The starting design is a 64-residue helical minibinder, modelled against a DUF4007 domain-containing protein from Actinomycetes. Its third helix lies across a patch of target helices and loops, with the first and second helices touching at the sides. All structures and outcomes here come from prediction, and none is a laboratory measurement.

Target, possibly one domain of the full protein: MSDSRLGEAALFSFARHETFAPRFGWLHKAYMQVKRDQGAFLAVDAPVRFGVGKNMVYSMRYWARAFKLTREHSPTKGTQAKFSYPTWEARWLLDEDGADPYLEENGSLWLLHWWLVSSRPGAKSHAPAWYTAFHLAPFSRFTVADMTQVVTRHVNFSYDKSPEEASIVKDIECLTKMYARSAPEKAGSPGSYEDLLACPFRDLDLLTFVGTRGNAEWQFTSGHRTSLPARILAYACLDYAAKFSRQANSISVARLANEPGSPGRAFRVRENEIVIALQKVTADHPQLDLTEALGQRSLAFMADPFDLAWEVLDEQYDFVTRRPHFPTREEWAAEFPKLAKAEQKELATKATDATDPDATTDTLFAKETA

Starting binder, our initial working design: DEEELREAMRRPTELFEEVIANASSFEKDELKFVAKLFIYAMETGREELLYYLIRRMARMLRRR

Predicted starting complex, target first:
Amino acid sequence: MSDSRLGEAALFSFARHETFAPRFGWLHKAYMQVKRDQGAFLAVDAPVRFGVGKNMVYSMRYWARAFKLTREHSPTKGTQAKFSYPTWEARWLLDEDGADPYLEENGSLWLLHWWLVSSRPGAKSHAPAWYTAFHLAPFSRFTVADMTQVVTRHVNFSYDKSPEEASIVKDIECLTKMYARSAPEKAGSPGSYEDLLACPFRDLDLLTFVGTRGNAEWQFTSGHRTSLPARILAYACLDYAAKFSRQANSISVARLANEPGSPGRAFRVRENEIVIALQKVTADHPQLDLTEALGQRSLAFMADPFDLAWEVLDEQYDFVTRRPHFPTREEWAAEFPKLAKAEQKELATKATDATDPDATTDTLFAKETA
Amino acid sequence: DEEELREAMRRPTELFEEVIANASSFEKDELKFVAKLFIYAMETGREELLYYLIRRMARMLRRR
């Protein structure tokens, strides 16, 4: 089974980025500030603390949440204000002793992209327009109007309410700024640094501008990804299996490549690229195997696929060797009592039926904003 | 505050020093671009450029 319906995969959330794609350094800065002060995004002086205008503060807050680097909870019962609490995943990636605090590795950008557009165990996507564009849209080439129509259809089918169309347009425009390099217009000085600063996710080469100035179009790329490490792709495969094939102890490569929500759709890779990556990773892992039955290849796992996913991910960064005393998820959650409640609930549902703890919080937030 | 700025500059400076120490391994135009942008980022205090440079220099050093 898969998340073929938008409402099962993503929360009702539109135009929260204030038109800004996530800029260089924003996720690291958001994490470091939130670690020190969980109320930092709500502080009267937040623009001064973050060194940006107020709309960019709102945007950083959204992106930190959308990449699942923070979870939001009210600091006291009965208030509507939400503080931001850093997740263990954020601690693992972005702290001084983390896997890649400065996102120096392209694999870290692929990892963050997966977290943005997936319904990982415990958390729906906060980016329904991105989920629709990567997983549900039936075309690889589009205008803003084309993709807006598709997103609107899935929103109307999946939710009891709709945002203003302008909000969907803003999401699609932001998505194109996030992943597509501009056409080579030549460059005057005024545009040069803005293109450099647009967004680090352009390095994934997932989207190409193919139109003209008066008639903008974009096209998803596909195929072999030299910047996508085998272990990041294998991690995403195991993470997908942890939600959609956990009890079967295997998942077919066809599902990993082609299902809505799959790594194949998120990363725009085909079955062959998945097979090549899994061959490399399973060769080093006695609890993983790439099997063939009835003409179909499958990833088999002899332990919990969520745990195996993190073992594979840690290997990509040599993390266990470099960080033998790193805090556990439980130890980190204990530093933040509100997060500890959410993490405890998530852990209790991990071995039986997963419930998305952010779904309850975002449902309340979405009702207030809709 | 001064301490936070010093910490923020540590990684870009480490990478830049390593790039310069290995200058012969890189294309001259690429070195010139990186050096000019590093100076500009330092002069303006634009943190986004420093994060961009971290990624760019790390990639250069891995490819050499």
């Amino acid at each position: 089974m898969s998340d073929s319906r938008l409402g099962e995969a993503a929360l009702f959330s539109f135009a929260r980025h204030e038109t800004f794609a996530p800029r260089f350094g924003w996720l690291h800065k958001a994490y470091m500030q939130v670690k020190r002060d969980q109320g930092a995004f709500l502080a009267v002086d937040a623009p001064v603390r973050f060194g940006v205008g107020k709309n960019m503060v709102y945007s950083m807050r959204y992106w930190a949440r959308a990449f699942k680097l923070t979870r939001e909870h009210s600091p006291t019962k009965g208030t509507q204000a939400k503080f931001s609490y850093p997740t263990w995943e954020a601690r693992w990636l972005l702290d001084e002793d983390g896997a890649d605090p400065y996102l120096e590795e392209n694999g870290s950008l692929w990892l963050l992209h997966w977290w943005l557009v997936s319904s990982r165990p415990g958390a729906k996507s906060h980016a329904p327009a991105w989920y629709t564009a990567f997983h549900l849209a039936p075309f690889s080439r589009f205008t803003v109007a084309d993709m807006t129509q598709v997103v609107t259809r899935h929103v109307n089918f999946s939710y009891d309410k709709s945002p203003e169309e302008a909000s969907i347009v803003k999401d699609i425009e932001c998505l194109t700024k996030m992943y597509a390099r501009s056409a080579p217009e030549k460059a005057g000085s005024p545009g040069s640094y803005e293109d450099l600063l647009a967004c680090p996710f352009r390095d994934l080469d997932l989207l190409t501008f193919v139109g003209t100035r008066g008639n903008a179009e974009w096209q998803f790329t596909s195929g072999h990804r030299t910047s996508l490490p085998a272990r990041i792709l294998a991690y995403a495969c195991l993470d997908y299996a942890a939600k959609f094939s956990r009890q079967a102890n295997s998942i077919s490569v066809a599902r990993l490549a082609n299902e809505p929500g799959s790594p194949g759709r998120a990363f725009r890779v085909r079955e062959n690229e998945i097979v090549i990556a899994l061959q490399k990773v399973t060769a080093d892992h006695p609890q993983l195997d790439l099997t063939e039955a009835l003409g179909q290849r499958s990833l088999a796992f002899m332990a919990d696929p969520f745990d195996l996913a993190w073992e594979v991910l840690d290997e990509q960064y040599d993390f266990v060797t470099r960080r033998p005393h790193f805090p556990t998820r439980e130890e980190w959650a204990a530093e933040f009592p509100k997060l500890a409640k959410a993490e405890q609930k998530e852990l209790a549902t991990k071995a039986t039926d997963a419930t998305d703890p952010d779904a309850t919080t975002d449902t309340l937030f979405a009702k207030e904003t809709a | 505050d001064e301490e936070e700025l010093r910490e923020a500059m540590r990684r870009p400076t480490e990478l830049f020093e390593e790039v310069i120490a290995n200058a012969s391994s890189f294309e001259k135009d690429e070195l010139k671009f990186v050096a000019k942008l590093f100076i500009y980022a330092m002069e303006t205090g634009r943190e986004e450029l420093l994060y961009y440079l971290i990624r760019r220099m790390a990639r250069m050093l891995r490819r050499r």

## Design 1: Positions 52 and 55

Problem: What do Tyr52→Leu and Arg55→Lys do to predicted binding?

Solution: It becomes much weaker, with no reliable placement of the binder. Tyr52 normally rests on the target's Phe24 and Leu196. Arg55 lies against target Phe24, Leu103 and Leu109, hydrogen-bonds to Asn106 and the Leu103 backbone, and forms a salt bridge with Asp203. Lysine keeps the charge but probably cannot reproduce that network, though losing the tyrosine ring may also contribute.

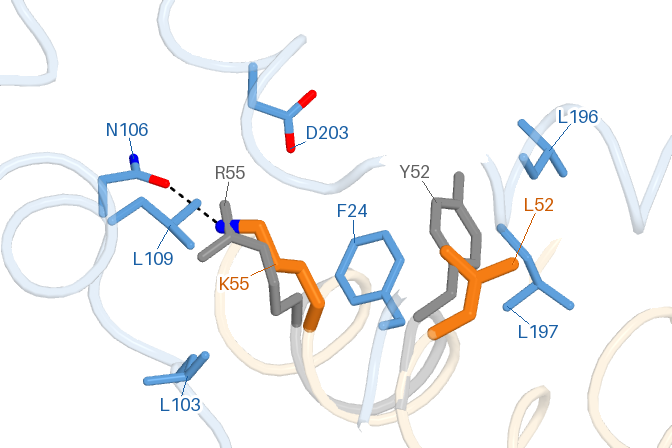
Arg55→Lys and Tyr52→Leu near target Phe24, Leu196 and Asp203, with old side chains gray, new ones orange and target residues blue. In every panel, a dashed line is a polar contact in that particular model; the text follows the consensus of the predictions, so the two can differ.

## Design 2: Positions 46 and 55

Problem: Is Arg46→Phe with Arg55→Tyr a predicted improvement or a regression?

Solution: A large regression, leaving the binder's position uncertain. Arg46, in a loop, only grazes the target's Leu197, so position 55 is the likelier cause. Tyrosine offers a packing surface there, but no positive charge for target Asp203.

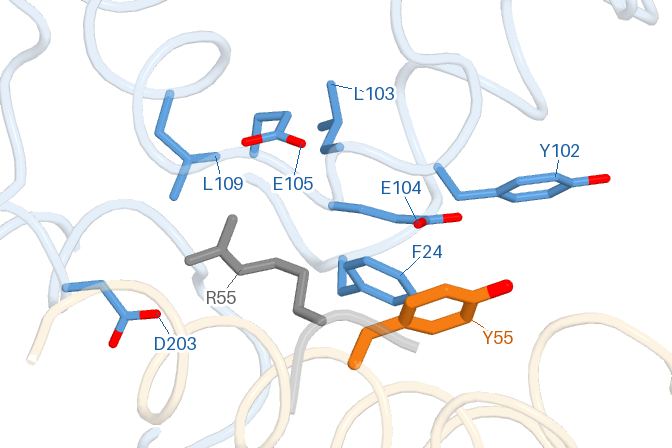
Arg55→Tyr among target Phe24, Leu103, Leu109 and Asp203.

## Design 3: Positions 52 and 62

Problem: Do Tyr52→Lys and Arg62→Val enhance predicted affinity?

Solution: No, it falls sharply, and no dependable complex emerges. Lysine brings a charge to the greasy surface of target Phe24 and Leu196. Valine can replace neither Arg62's salt bridge to target Glu105 nor its hydrogen bond to the Glu104 backbone. Either change could be responsible.

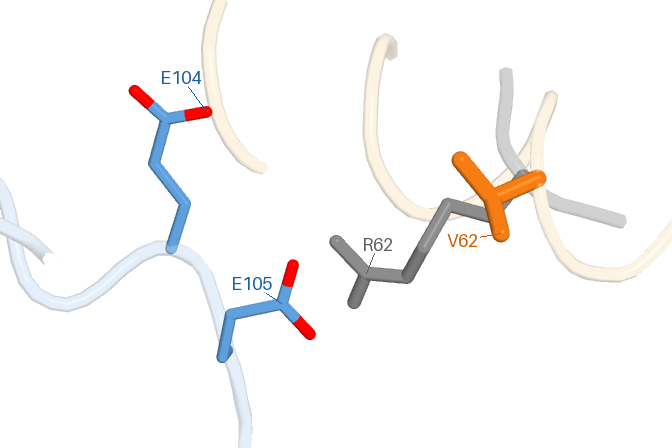
Arg62→Val, overlaid on the working design's pose, beside target Glu104 and Glu105.

## Design 4: Positions 46 and 58

Problem: How is modelled binding affected by Arg46→Gln and Ala58→Leu?

Solution: Very negatively, with no convincing docking. Arg46 has only its glancing contact with target Leu197 to lose, while Ala58 sits against target Glu104. Leucine may be too bulky for that spot, although the pairing leaves this unproven.

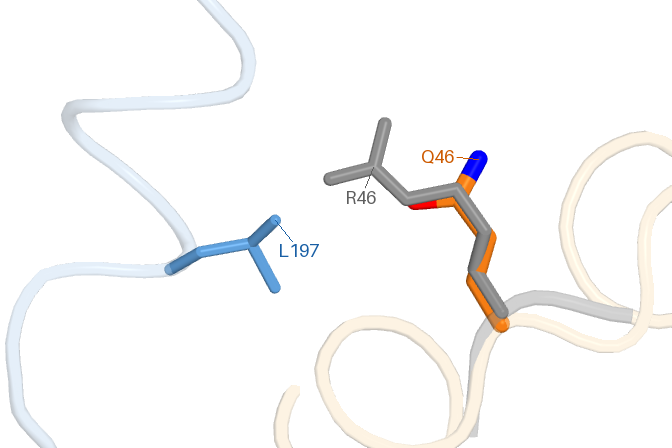
Arg46→Gln, overlaid on the working design's pose, near target Leu197.

## Design 5: Position 54

Problem: What consequence does Ile54→Met have for predicted binding?

Solution: It becomes weaker. Isoleucine touches both Tyr102 and Glu104 of the target, whereas methionine reaches only Tyr102. The binder's Arg55 now leans on Glu104, but Arg62 loses its hydrogen bond to that residue's backbone. Isoleucine's compact shape seems to fit this loop better than a long, flexible chain.

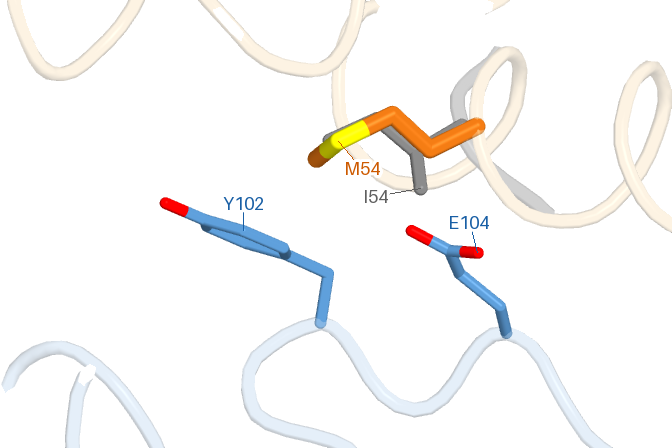
Ile54→Met beside target Tyr102 and Glu104.

## Design 6: Positions 11 and 51

Problem: Do Arg11→His and Tyr51→Glu move predicted binding forward or back?

Solution: Far back, with no trustworthy pose. Arg11 rests on the target's Tyr102 and pairs with Glu104, a role that shorter, mostly neutral histidine is poorly equipped for. Tyr51 nestles among target Phe24, Gly25, His28 and Tyr102 and hydrogen-bonds to His28. Glutamate would put a charge where that ring sat, so both mutations are suspects.

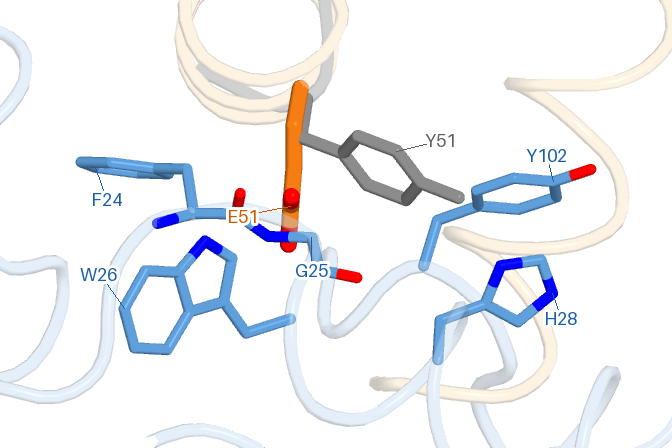
Tyr51→Glu, overlaid on the working design's pose, among target Phe24, Gly25, His28 and Tyr102.

## Design 7: Positions 46 and 54

Problem: Does Arg46→Leu with Ile54→Val show higher computed affinity?

Solution: No, it is lower. Leu46 gives up the faint touch on target Leu197, while Val54 still meets target Tyr102 and Glu104. These contacts explain little. Valine may fill the space less snugly, or the binder's loop may prefer arginine.

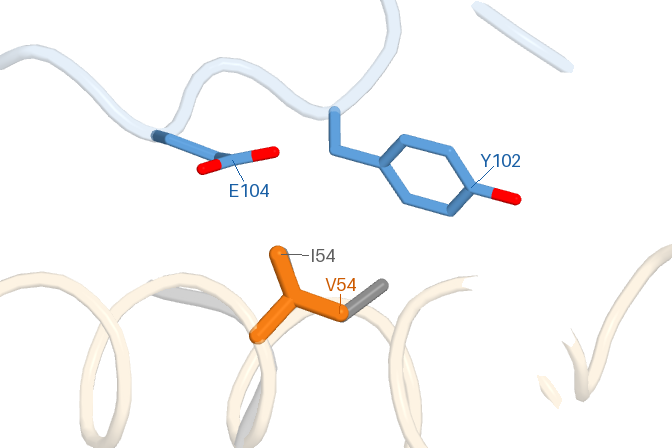
Ile54→Val next to target Tyr102 and Glu104.

## Design 8: Position 37

Problem: How does predicted binding respond to Leu37→Ala?

Solution: It barely moves, so the working design stays. Like leucine, alanine touches the target's Tyr193, and its backbone now hydrogen-bonds to that residue. The binder's Leu49 also comes into contact with Tyr193. These additions may offset the smaller side chain.

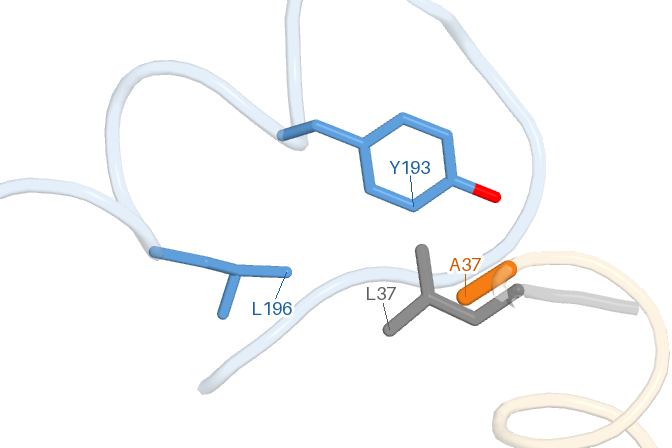
Leu37→Ala near target Tyr193 and Leu196.

## Design 9: Positions 29 and 59

Problem: What effect do Asp29→Glu and Arg59→Lys have on modelled binding?

Solution: It becomes stronger, and both mutations enter the working design. Binder position 29 has no lasting contact with the target before or after, and Lys59 keeps arginine's salt bridge to target Asp203. The contacts therefore don't explain the gain. Glutamate generally suits helices better than aspartate, but neither mutation can be credited alone.

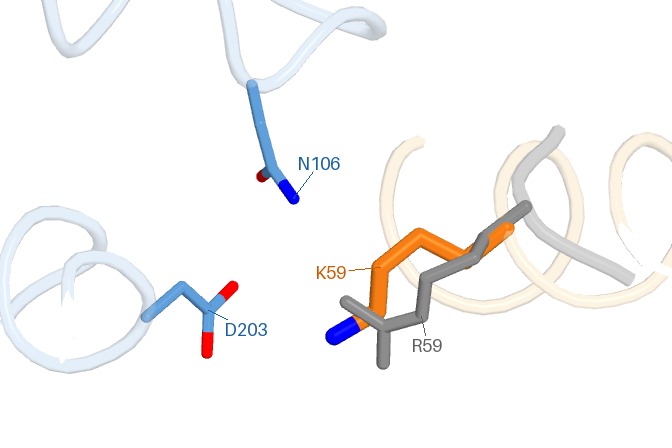
Arg59→Lys near target Asn106 and Asp203.

## Design 10: Positions 4 and 48

Problem: Is Glu4→Ala with Glu48→Met predicted to improve on the working design or fall behind it?

Solution: It falls far behind, and the binder finds no clear seat. Glu4 has no consistent target contact at this stage, whereas Glu48 forms a salt bridge with the target's Arg23 and touches Leu197. Methionine could supply packing but no charge, making the lost salt bridge the more plausible cause.

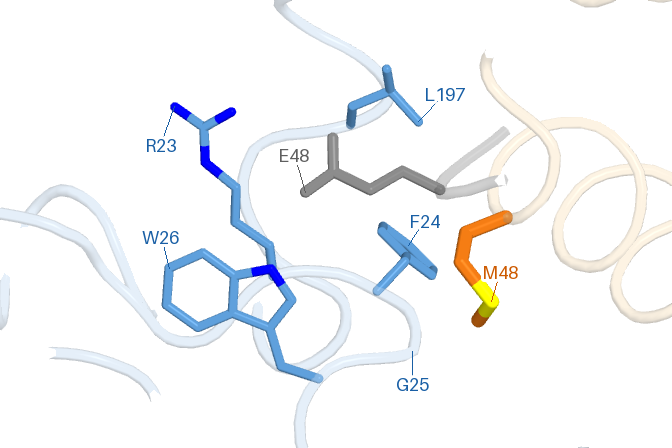
Glu48→Met, overlaid on the working design's pose, near target Arg23, Trp26 and Leu197.

## Design 11: Positions 12 and 27

Problem: Do Pro12→Ala and Glu27→Pro raise predicted affinity?

Solution: Yes, and both join the working design. Neither position engages the target steadily, before or after. Elsewhere, the binder's Glu4 settles onto target Met32, while Tyr40 leaves target Tyr193. The benefit may lie in the fold: alanine removes a helix-disrupting proline from the first helix, and the new proline could stiffen a loop.

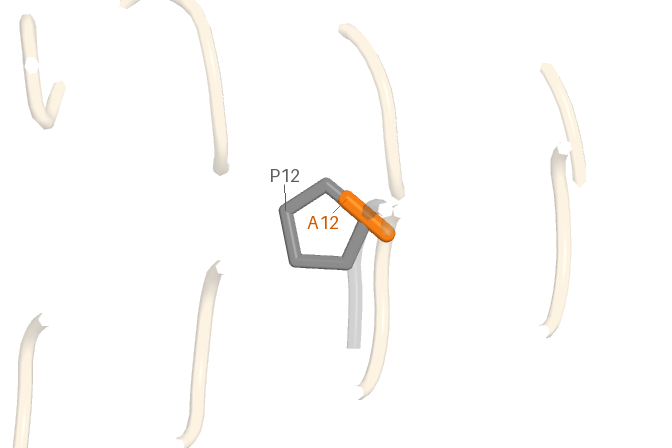
Pro12→Ala, with no target residue close enough to be drawn.

## Design 12: Positions 11 and 49

Problem: How is computed binding affected by Arg11→Met and Leu49→Ile?

Solution: It suffers badly, and the binder's placement becomes unreliable. Methionine might still cover target Tyr102 but cannot keep Arg11's salt bridge to Glu104. Leu49 rests on target Leu197, where isoleucine's different branching could also disturb the fit. Both Arg11 replacements sacrifice a dependable positive charge, though each comes with a second mutation.

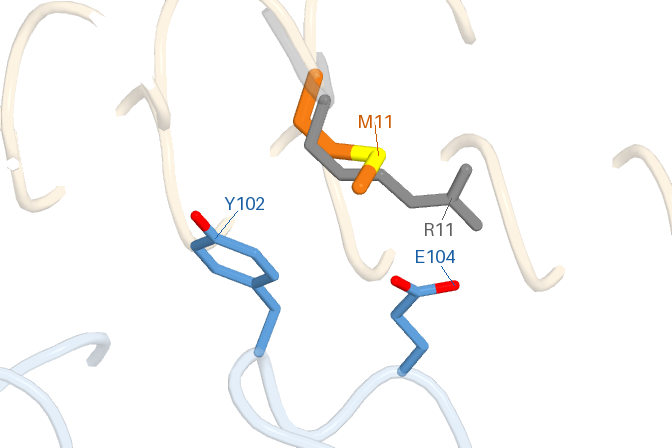
Arg11→Met beside target Tyr102 and Glu104.

## Design 13: Position 52

Problem: What does Tyr52→Phe mean for predicted binding?

Solution: It is essentially unchanged, and the working design keeps tyrosine. Both rings lie against the target's Phe24, Leu196 and Leu197, although the binder's Glu48 loses touch with Leu197. The hydroxyl appears dispensable. Together with the paired leucine and lysine variants, this suggests that the aromatic ring is the useful part.

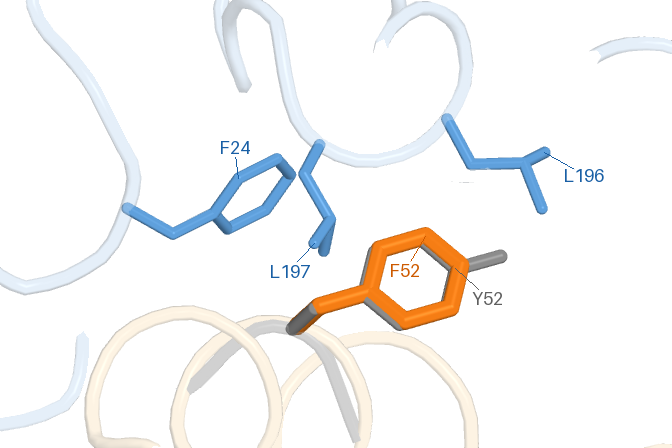
Tyr52→Phe against target Phe24, Leu196 and Leu197.

## Design 14: Position 4

Problem: In predicted binding, is Glu4→Leu an improvement or a regression?

Solution: An improvement, and it is carried into the working design. By now, Glu4 touches target Met32 and forms a salt bridge with Arg36. Leucine gives up that bridge but lies against both Met32 and the target's Lys29, while the binder's Tyr40 returns to target Tyr193. Hydrophobic packing on methionine and lysine's carbon chain seems worth more here than the charge pair.

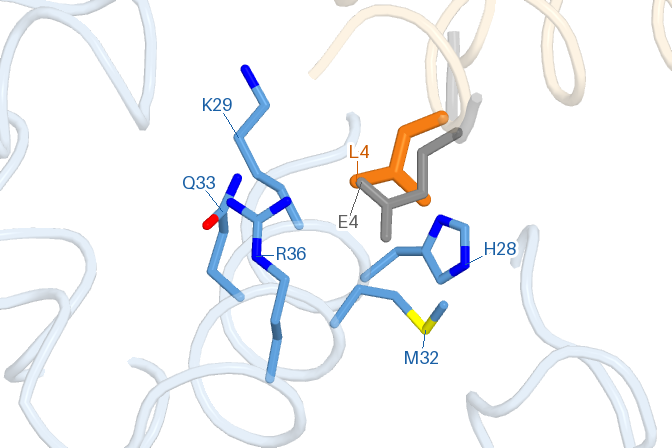
Glu4→Leu near target Lys29, Met32 and Arg36.

## Design 15: Position 8

Problem: Does Ala8→Arg enhance modelled affinity?

Solution: No, it drops steeply, and no credible bound arrangement remains. Ala8 only brushes the target's Tyr102, but a light contact need not mean spare room. Arginine probably crowds this tyrosine, which the binder's Arg11, Tyr51 and Ile54 all rest on.

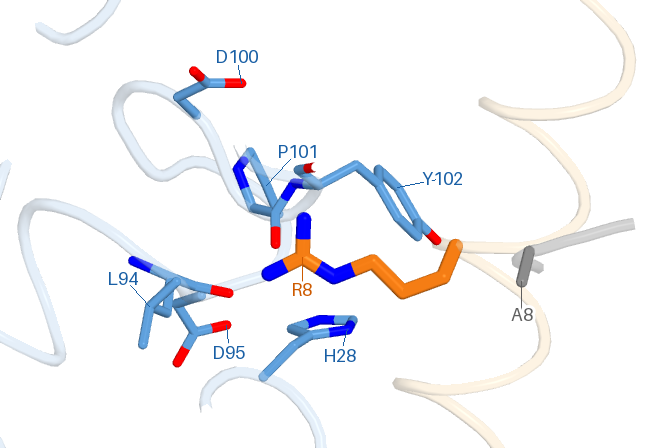
Ala8→Arg, overlaid on the working design's pose, near target His28, Asp95, Asp100 and Tyr102.

## Design 16: Position 33

Problem: How does Phe33→Lys affect predicted binding?

Solution: It hardly does, and the mutation is not kept. The binder's Phe33 touches target Leu196, while lysine makes no persistent contact. That bit of hydrophobic packing apparently contributes little.

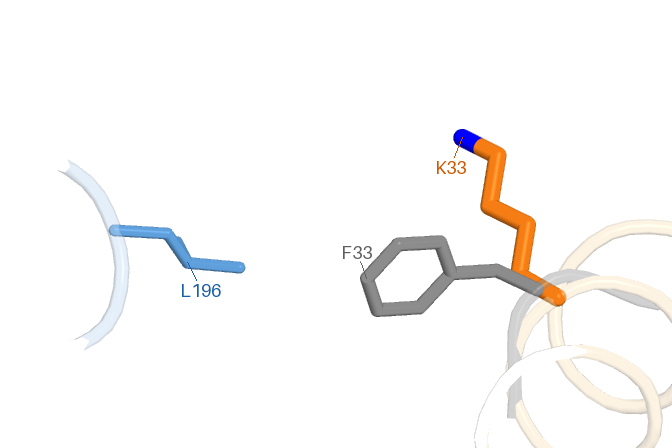
Phe33→Lys near target Leu196.

## The resulting binder

The best design is the one from Design 14, carrying Glu4→Leu, Pro12→Ala, Glu27→Pro, Asp29→Glu and Arg59→Lys. It is predicted to bind far better than the start, with a confidently modelled interface.

Its sequence: DEELLREAMRRATELFEEVIANASSFPKEELKFVAKLFIYAMETGREELLYYLIRRMAKMLRRR

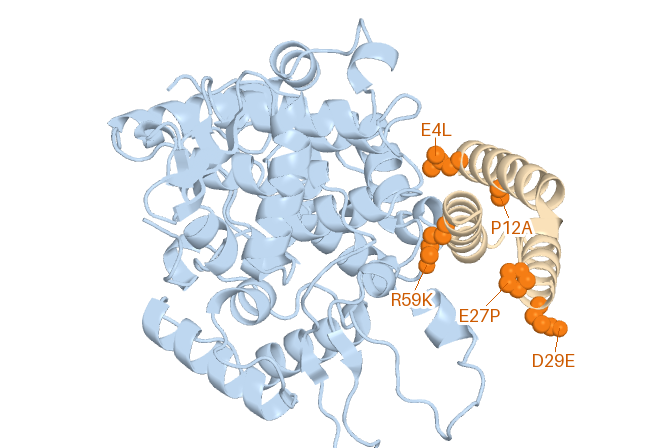
The whole final complex, with the target pale blue, the binder pale orange and side chains that differ from the start as orange spheres.

## What this target wants

The predictions favor an interface centered on the binder's third helix. They point to tyrosine at 51 against target His28 and Tyr102, an aromatic ring at 52 against Phe24, and isoleucine at 54 against Tyr102 and Glu104.

Around that core, they favor complementary charges: binder Arg55 and a basic residue at 59 for target Asp203, Arg11 for Glu104, Arg62 for Glu105, and Glu48 for Arg23. Much of this evidence comes from paired mutations, so individual contributions remain uncertain.

On the first helix, the predictions favor leucine at 4 against target Lys29 and Met32. Away from the interface, helix-friendly residues and a loop proline may also help, while binder positions 33 and 37 tolerate the changes tried. The predictions argue against stripping the central rings or charges, replacing Ile54 with methionine, and adding bulk at Ala8 or, less certainly, Ala58.